The starting design is an antibody Fv set against a bacterial HTH luxR-type domain-containing protein, with loops from both chains gathered around one helix. The structures and binding outcomes described here all come from computational prediction, not from measurement.

Target sequence: MVASPHPALKGIAALVAQGLSNKQIAAKLVVSERTAESHILNILKKLGFNSRTQIASWAMANVLSS

Starting design: VH: EVKLEESGGGLVQPGGSMKLSCAASGFTISDHNMDWVRQSPEKGLEWVAEIDAELMGSATNYAESVKGRFTISRDDSRSVVYLQMNNLKPEDTGIYYCTGNRLEYWGQGTTLTVSS VL: DIVLTQSPASLAVSLGQRATISCRASESVILDGRNYMNWFQQKAGQPPKFLIYAASKLISGVPARFSGSGSGTDFSLIIHPVEEDDTAVYFCQQETRTTQTFGGGTKLEIK

Modelled complex:
Amino acid sequence: MVASPHPALKGIAALVAQGLSNKQIAAKLVVSERTAESHILNILKKLGFNSRTQIASWAMANVLSS
Amino acid sequence: EVKLEESGGGLVQPGGSMKLSCAASGFTISDHNMDWVRQSPEKGLEWVAEIDAELMGSATNYAESVKGRFTISRDDSRSVVYLQMNNLKPEDTGIYYCTGNRLEYWGQGTTLTVSS
Amino acid sequence: DIVLTQSPASLAVSLGQRATISCRASESVILDGRNYMNWFQQKAGQPPKFLIYAASKLISGVPARFSGSGSGTDFSLIIHPVEEDDTAVYFCQQETRTTQTFGGGTKLEIK
């Protein structure tokens, strides 16, 4: 699917771009590590990516740029 | 304690419609993906539909066999997930399970029979 | 869709011995270096119960005698030692793709 990402997805992608692990993202969001993993998995599937490195690159270009 | 309770199953004729409900308690469903999975002797376990967590925009996805006929929805304020099923076919017969948190939580299932 | 083929379709294992159940995927289930292959147990008249996620990680409360192994396309569920309570059908499931799929199941009996 090639649609504009939901704004909340961008927040998670920004954390990935900062180099945070699933455990660190879980701590920031006050959720379990498995829940944080679920969000990362959703991003990978929605954007058609195969790695969190691609999420990070996408976030640098689309979320963190101003 | 996490609980998922499905309701709304029954006997329906081919071409008919049915709406399943799933009442959730013991967790905040808006934080989680919620799915419907069905089971029949002929086809085994089949994933049917998912609705993403609210954070992910509540996006929906469907198995090809039900796309265009089934609609998954959620009402997070009432902690309920729905499955609207239209134009039902005999091959839709089975036990329908509500599931949560990427299939970690399962209800007991509700049975749908599509038969003349 | 990723097709999951389980083998054997059924097996009988003596109490206390090892049961090994295989699942083969038609395509790799790896996404971001992680195997999104899961295992479920289903006893008669009950819904499936989640046992193992990410190929080898136990869901909380699952006894340590259950283990999972494999990567890419070839996976195994191992039960050792088997107990009478393990009589059930076991399913593998992948969530690597938007369309999730299940294996056909493997029936385990304790003899």

Numbering is sequential along each chain, and residues without a chain label belong to the target. The central helix presents Arg34, Glu37, Ser38, Leu41, Asn42, Lys45 and Lys46. On one flank, heavy-chain Leu55 and Met56 cover a hydrophobic patch around Ala8, Leu9 and Ile12; on the other, light-chain Leu31 and Asp32 meet Leu44 and the stretch from Asn50 to Arg52. Each variant is built from the current lead, initially this design.

The first variant changes heavy-chain aspartate 31 to glutamate, heavy-chain leucine 55 to threonine and light-chain aspartate 32 to glutamine. The heavy-chain aspartate grazes Thr35 and His39, the leucine rests against Ala8, Ile12 and His39, and the light-chain aspartate hydrogen-bonds to the backbone of Asn50 and Arg52. The predicted outcome is essentially no change in affinity, and the lead stands. The threonine makes little contact, and the glutamine lies against Leu44 and Arg52 without those bonds. Heavy-chain Met56 takes over Ala8 and Ile12, which may compensate.

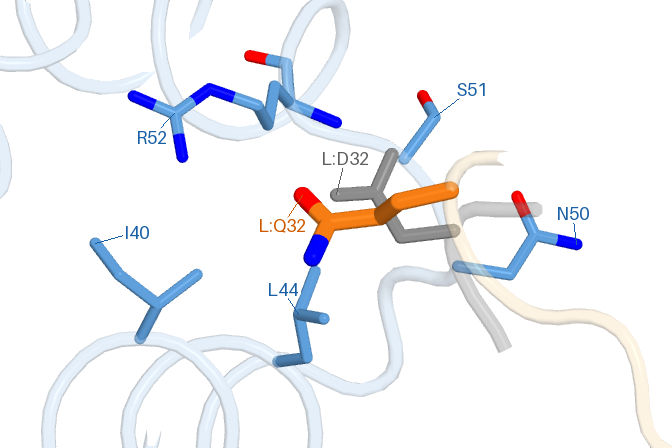
Light-chain aspartate 32 (gray) to glutamine (orange), with target residues including Leu44, Asn50 and Arg52 in blue. Throughout, dashed lines are the polar contacts of just the one model drawn; only those that persist from model to model count as bonds in the text.

The next changes light-chain leucine 31 to glutamate, glutamate 95 to phenylalanine and arginine 97 to glutamine. The leucine contacts Leu44 and Asn50, the glutamate touches Leu41, and both glutamate and arginine bond to Lys45 through their backbones. Owing to these mutations, the complex is predicted to weaken. The Lys45 bonds disappear, although the glutamine reaches the backbone of Phe49. Light-chain Glu31 makes only glancing contact, plausibly because a charge suits the Leu44 surface poorly.

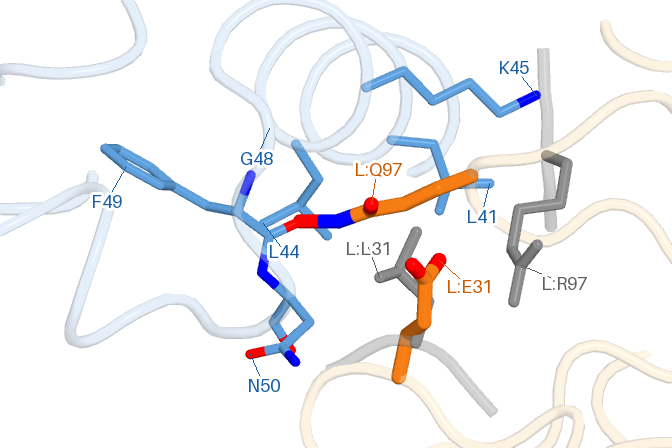
Light-chain leucine 31 to glutamate and arginine 97 to glutamine, near Leu44, Lys45, Phe49 and Asn50.

Heavy-chain aspartate 52 to asparagine and glutamate 54 to arginine are then combined with light-chain glutamate 95 to glutamine. The original residues respectively pair with Lys46, skim His6, and contact Leu41 and Lys45. In the model, this variant seems to bind less strongly than the current lead. The Lys46 salt bridge is lost with little in its place, and the glutamine leaves Leu41; either could contribute.

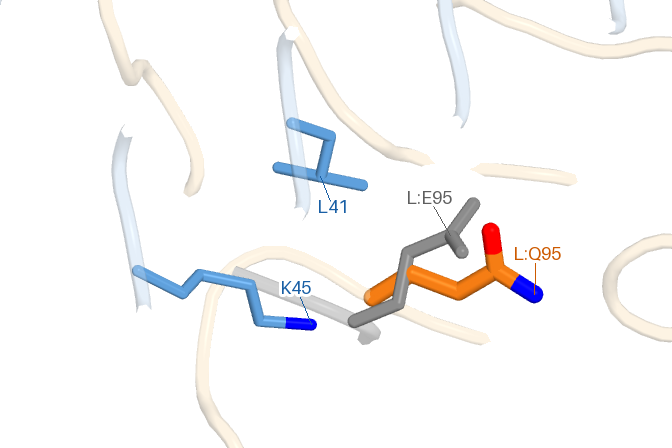
Light-chain glutamate 95 to glutamine, beside Leu41 and Lys45.

Light-chain threonine 98 to valine alters a residue that only brushes Lys45. The prediction is about the same affinity, and the mutation is not kept. Valine settles against Lys45 while the backbone of light-chain Arg97 loses its bond to that lysine, perhaps an even trade.

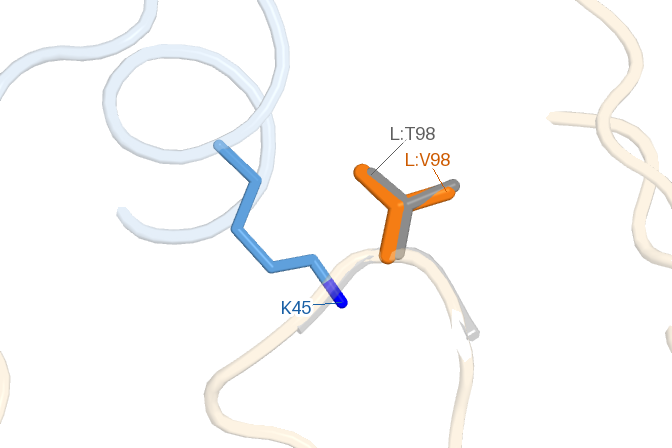
Light-chain threonine 98 to valine, beside Lys45.

Another variant takes heavy-chain arginine 102 to asparagine, with light-chain aspartate 32 to glycine and threonine 96 to asparagine. The arginine bonds to Arg34 through its backbone and also engages Glu37 and Ser38; the aspartate holds Asn50 through Arg52, and the threonine grazes Lys45. With these mutations, the modelled complex weakens greatly. Heavy-chain Asn102 keeps none of the arginine's bonds, and the glycine retains only the backbone link to Asn50. Loosening both sites together probably explains the drop.

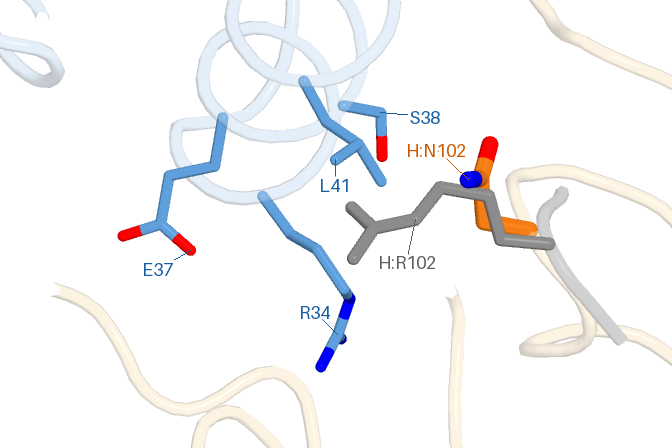
Heavy-chain arginine 102 to asparagine, with Arg34, Glu37, Ser38 and Leu41.

Heavy-chain aspartate 52 to tryptophan replaces the salt-bridge partner of Lys46. This variant appears, by prediction, to bind more strongly, and it becomes the current lead. The indole lies against Asn42 and Lys46. Since the mutation is made alone, the gain belongs to it, and suggests that a broad ring covering these side chains is worth more than the charge pair.

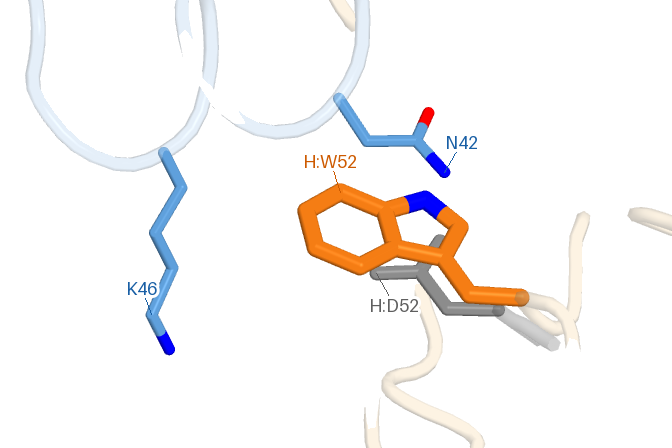
Heavy-chain aspartate 52 to tryptophan, beside Asn42 and Lys46.

On this background, heavy-chain leucine 55 to serine accompanies light-chain glutamate 95 to aspartate and threonine 96 to glutamate. The leucine covers Ala8, Ile12 and His39, while the glutamate's backbone bonds to Lys45 and the threonine sits nearby. The computed result is a loss of affinity. Serine scarcely reaches the patch, and the aspartate loses the Lys45 bond. Because threonine was tolerated at heavy-chain position 55, the light-chain mutations may share responsibility.

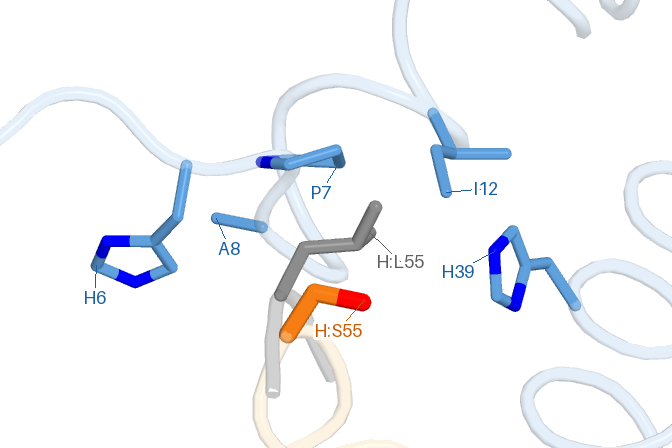
Heavy-chain leucine 55 to serine, near His6, Ala8, Ile12 and His39.

Heavy-chain leucine 55 to phenylalanine comes next, with light-chain aspartate 32 to leucine and threonine 98 to tryptophan. The outgoing residues meet the Ala8 patch, Asn50 through Arg52, and the edge of Lys45, respectively. As a result of these mutations, the complex is expected to weaken sharply. Phenylalanine still covers the patch and tryptophan contacts Lys45, but hydrogen bonds to Asn50, Arg52 and Lys45 vanish. The added bulk may disturb the fit of the polar groups.

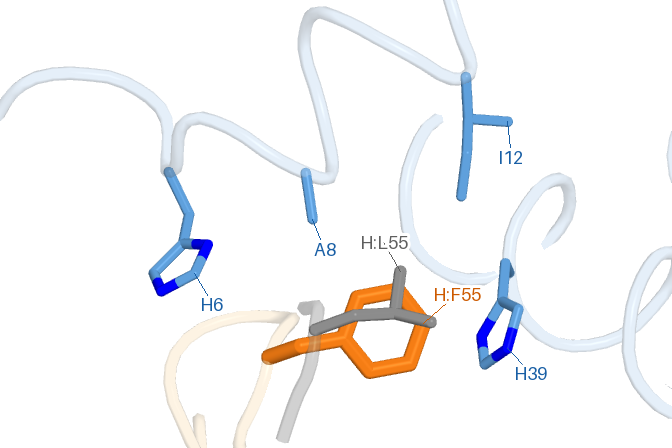
Heavy-chain leucine 55 to phenylalanine, with His6, Ala8, Ile12 and His39.

A further variant changes heavy-chain tryptophan 52 to tyrosine, with light-chain aspartate 32 to asparagine and threonine 96 to lysine. The tryptophan covers Asn42 and Lys46, the aspartate bonds to Asn50 and Arg52, and the threonine skims Lys45. Its modelled binding seems about as strong as that of the current lead, which is retained. Tyrosine keeps the Asn42 contact and asparagine preserves the bonds to the target backbone, so both probably act as conservative substitutes.

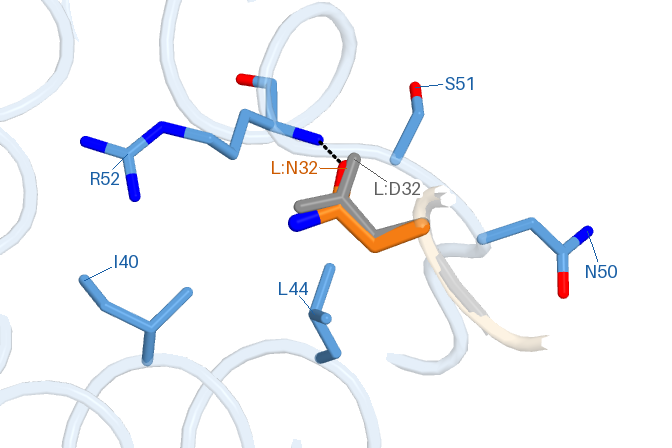
Light-chain aspartate 32 to asparagine, near Leu44, Asn50, Ser51 and Arg52.

Heavy-chain leucine 55 to phenylalanine is also tried with light-chain arginine 34 to tyrosine and tyrosine 53 to arginine. The leucine occupies the Ala8 patch, the light-chain arginine pairs with Glu37, and the original tyrosine leans on target Arg34. The predicted outcome is a large loss of affinity. Phenylalanine maintains the patch contacts, but light-chain Tyr34 has no stable partner, and light-chain Arg53 sits close to the like-charged target Arg34. A lost salt bridge and new repulsion are likely causes, though the phenylalanine cannot be cleared.

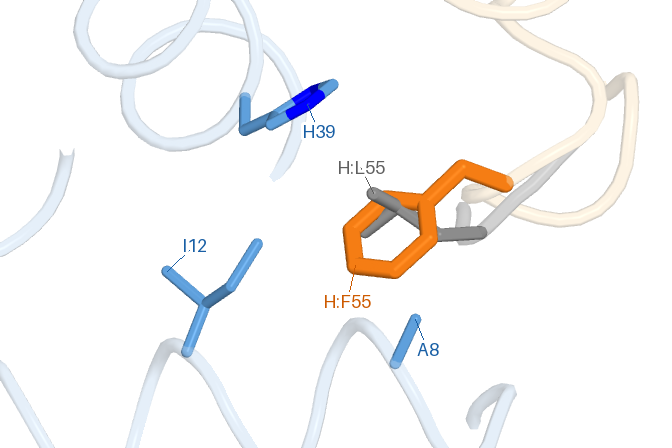
Heavy-chain leucine 55 to phenylalanine, beside Ala8, Ile12 and His39.

Heavy-chain tryptophan 52 to tyrosine and arginine 102 to tyrosine are joined by light-chain tyrosine 53 to aspartate. Beforehand, these residues respectively cover Asn42 and Lys46, bond to Arg34, Glu37 and Ser38, and rest on Arg34. Owing to the combination, the computed complex weakens markedly. Heavy-chain Tyr102 reaches toward Asn42 and Lys45 and gives up the arginine's bonds. That loss seems to outweigh a new salt bridge from light-chain Asp53 to Arg34.

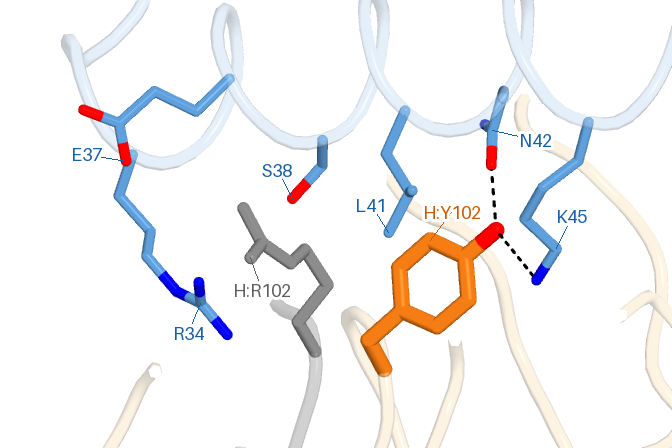
Heavy-chain arginine 102 to tyrosine, with Arg34, Glu37, Ser38, Asn42 and Lys45.

Heavy-chain arginine 102 to serine is then combined with light-chain methionine 37 to leucine and threonine 98 to leucine. The arginine engages Arg34, Glu37 and Ser38, the methionine has no lasting target contact, and the threonine grazes Lys45. The variant seems to bind more strongly in the prediction and becomes the current lead. Serine gives up Glu37 but, unlike asparagine or tyrosine, keeps the bond from its backbone to Arg34 and the bond to Ser38. Light-chain Leu98 lies against Lys45, while heavy-chain Asp31, Leu55 and Met56 gain contacts with His39, Leu29 and Ile12. These additions may explain the gain, but no single mutation can be credited.

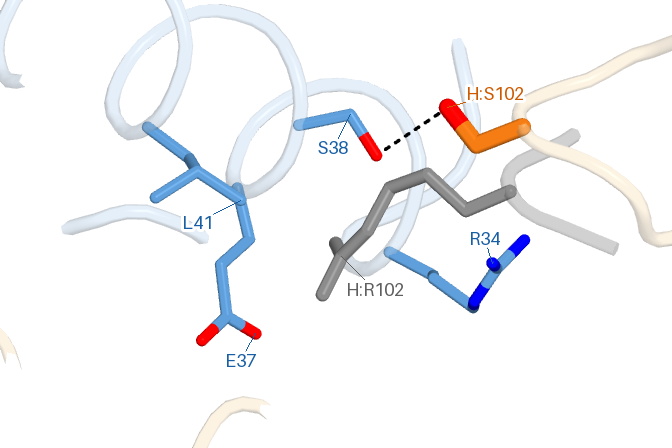
Heavy-chain arginine 102 to serine, with Arg34, Glu37, Ser38 and Leu41.

The following variant changes heavy-chain aspartate 31 to phenylalanine, with light-chain aspartate 32 to isoleucine and arginine 34 to aspartate. The first residue contacts Val31 and His39, the second bonds to Asn50 and Arg52, and the third pairs with Glu37. The prediction is a steep loss of affinity. Phenylalanine preserves its predecessor's contacts, isoleucine drops the hydrogen bonds, and light-chain Asp34 faces Glu37 with a like charge. Turning attraction into repulsion is probably costly.

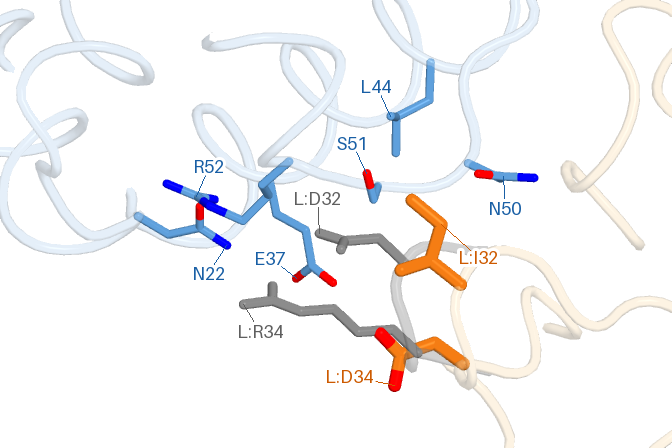
Light-chain aspartate 32 to isoleucine and arginine 34 to aspartate, near Glu37, Leu44, Asn50 and Arg52.

Heavy-chain asparagine 33 to aspartate and serine 102 to arginine are paired with light-chain tyrosine 36 to arginine. The asparagine bonds to Asn42, the serine to Arg34 and Ser38, and the tyrosine to Glu37 while touching Leu41. With these mutations, the complex is predicted to strengthen, making this the current lead. Both arginines form salt bridges with Glu37, the light-chain one still lying along Leu41, and heavy-chain Asp33 keeps the Asn42 bond. More positive charge around Glu37 is a plausible reason, although the effects are not separated.

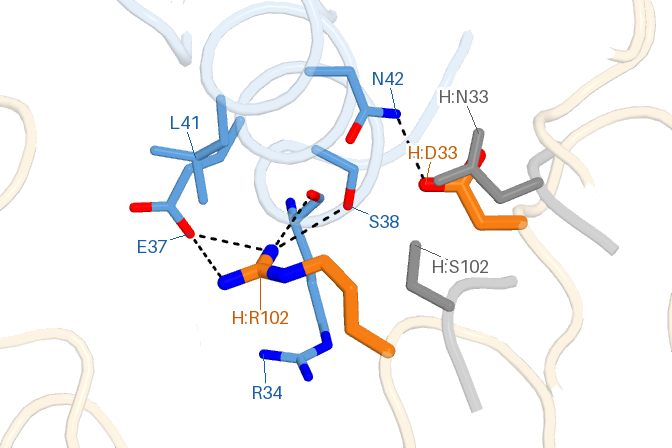
Heavy-chain serine 102 to arginine and asparagine 33 to aspartate, with Arg34, Glu37, Ser38 and Asn42.

Heavy-chain asparagine 101 to aspartate alters a residue whose backbone bonds to Arg34. As modelled, the variant seems to bind about as strongly as the current lead and is not adopted. Aspartate adds a salt bridge to Arg34, but heavy-chain Arg102 loses its bond to that residue's backbone, possibly cancelling the benefit.

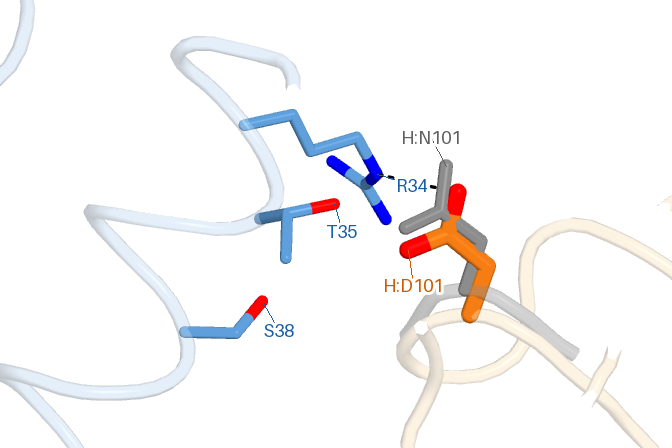
Heavy-chain asparagine 101 to aspartate, near Arg34, Thr35 and Ser38.

The best design overall carries heavy-chain Asp33 and Trp52 and light-chain Arg36, Leu37 and Leu98, with heavy-chain Arg102 restored. It is predicted to bind far better than the start, and its interface is modelled with confidence.

Final design: VH: EVKLEESGGGLVQPGGSMKLSCAASGFTISDHDMDWVRQSPEKGLEWVAEIWAELMGSATNYAESVKGRFTISRDDSRSVVYLQMNNLKPEDTGIYYCTGNRLEYWGQGTTLTVSS VL: DIVLTQSPASLAVSLGQRATISCRASESVILDGRNRLNWFQQKAGQPPKFLIYAASKLISGVPARFSGSGSGTDFSLIIHPVEEDDTAVYFCQQETRLTQTFGGGTKLEIK

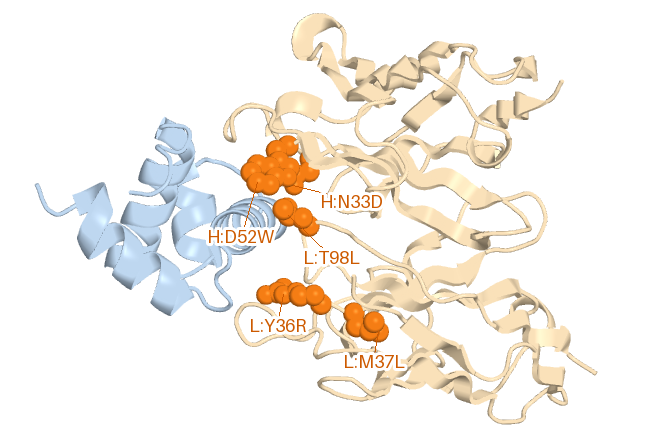
The final complex, with the target pale blue, the binder pale orange and side chains that differ from the start as orange spheres.

The predictions favor a binder that complements the central helix, with arginines around Glu37 and heavy-chain Glu104 opposite Arg34. Heavy-chain position 102 does best with arginine or serine, which keep the bonds to Arg34 and Ser38, and heavy-chain position 52 with an aromatic ring over Asn42, to which heavy-chain Asp33 also bonds. On the flanks, the favored designs keep heavy-chain Leu55 and Met56 on the hydrophobic patch, light-chain Leu31 on Leu44, and a polar residue at light-chain position 32. Light-chain Glu95 and Leu98 attend to Lys45.

The predictions disfavor like charges beside target Arg34 or Glu37, replacement of light-chain Arg34 or Glu95, hydrophobic residues at light-chain position 32, and phenylalanine at heavy-chain position 55. These cautions all come from combined mutations, so they are less certain than the predicted benefit of heavy-chain Trp52.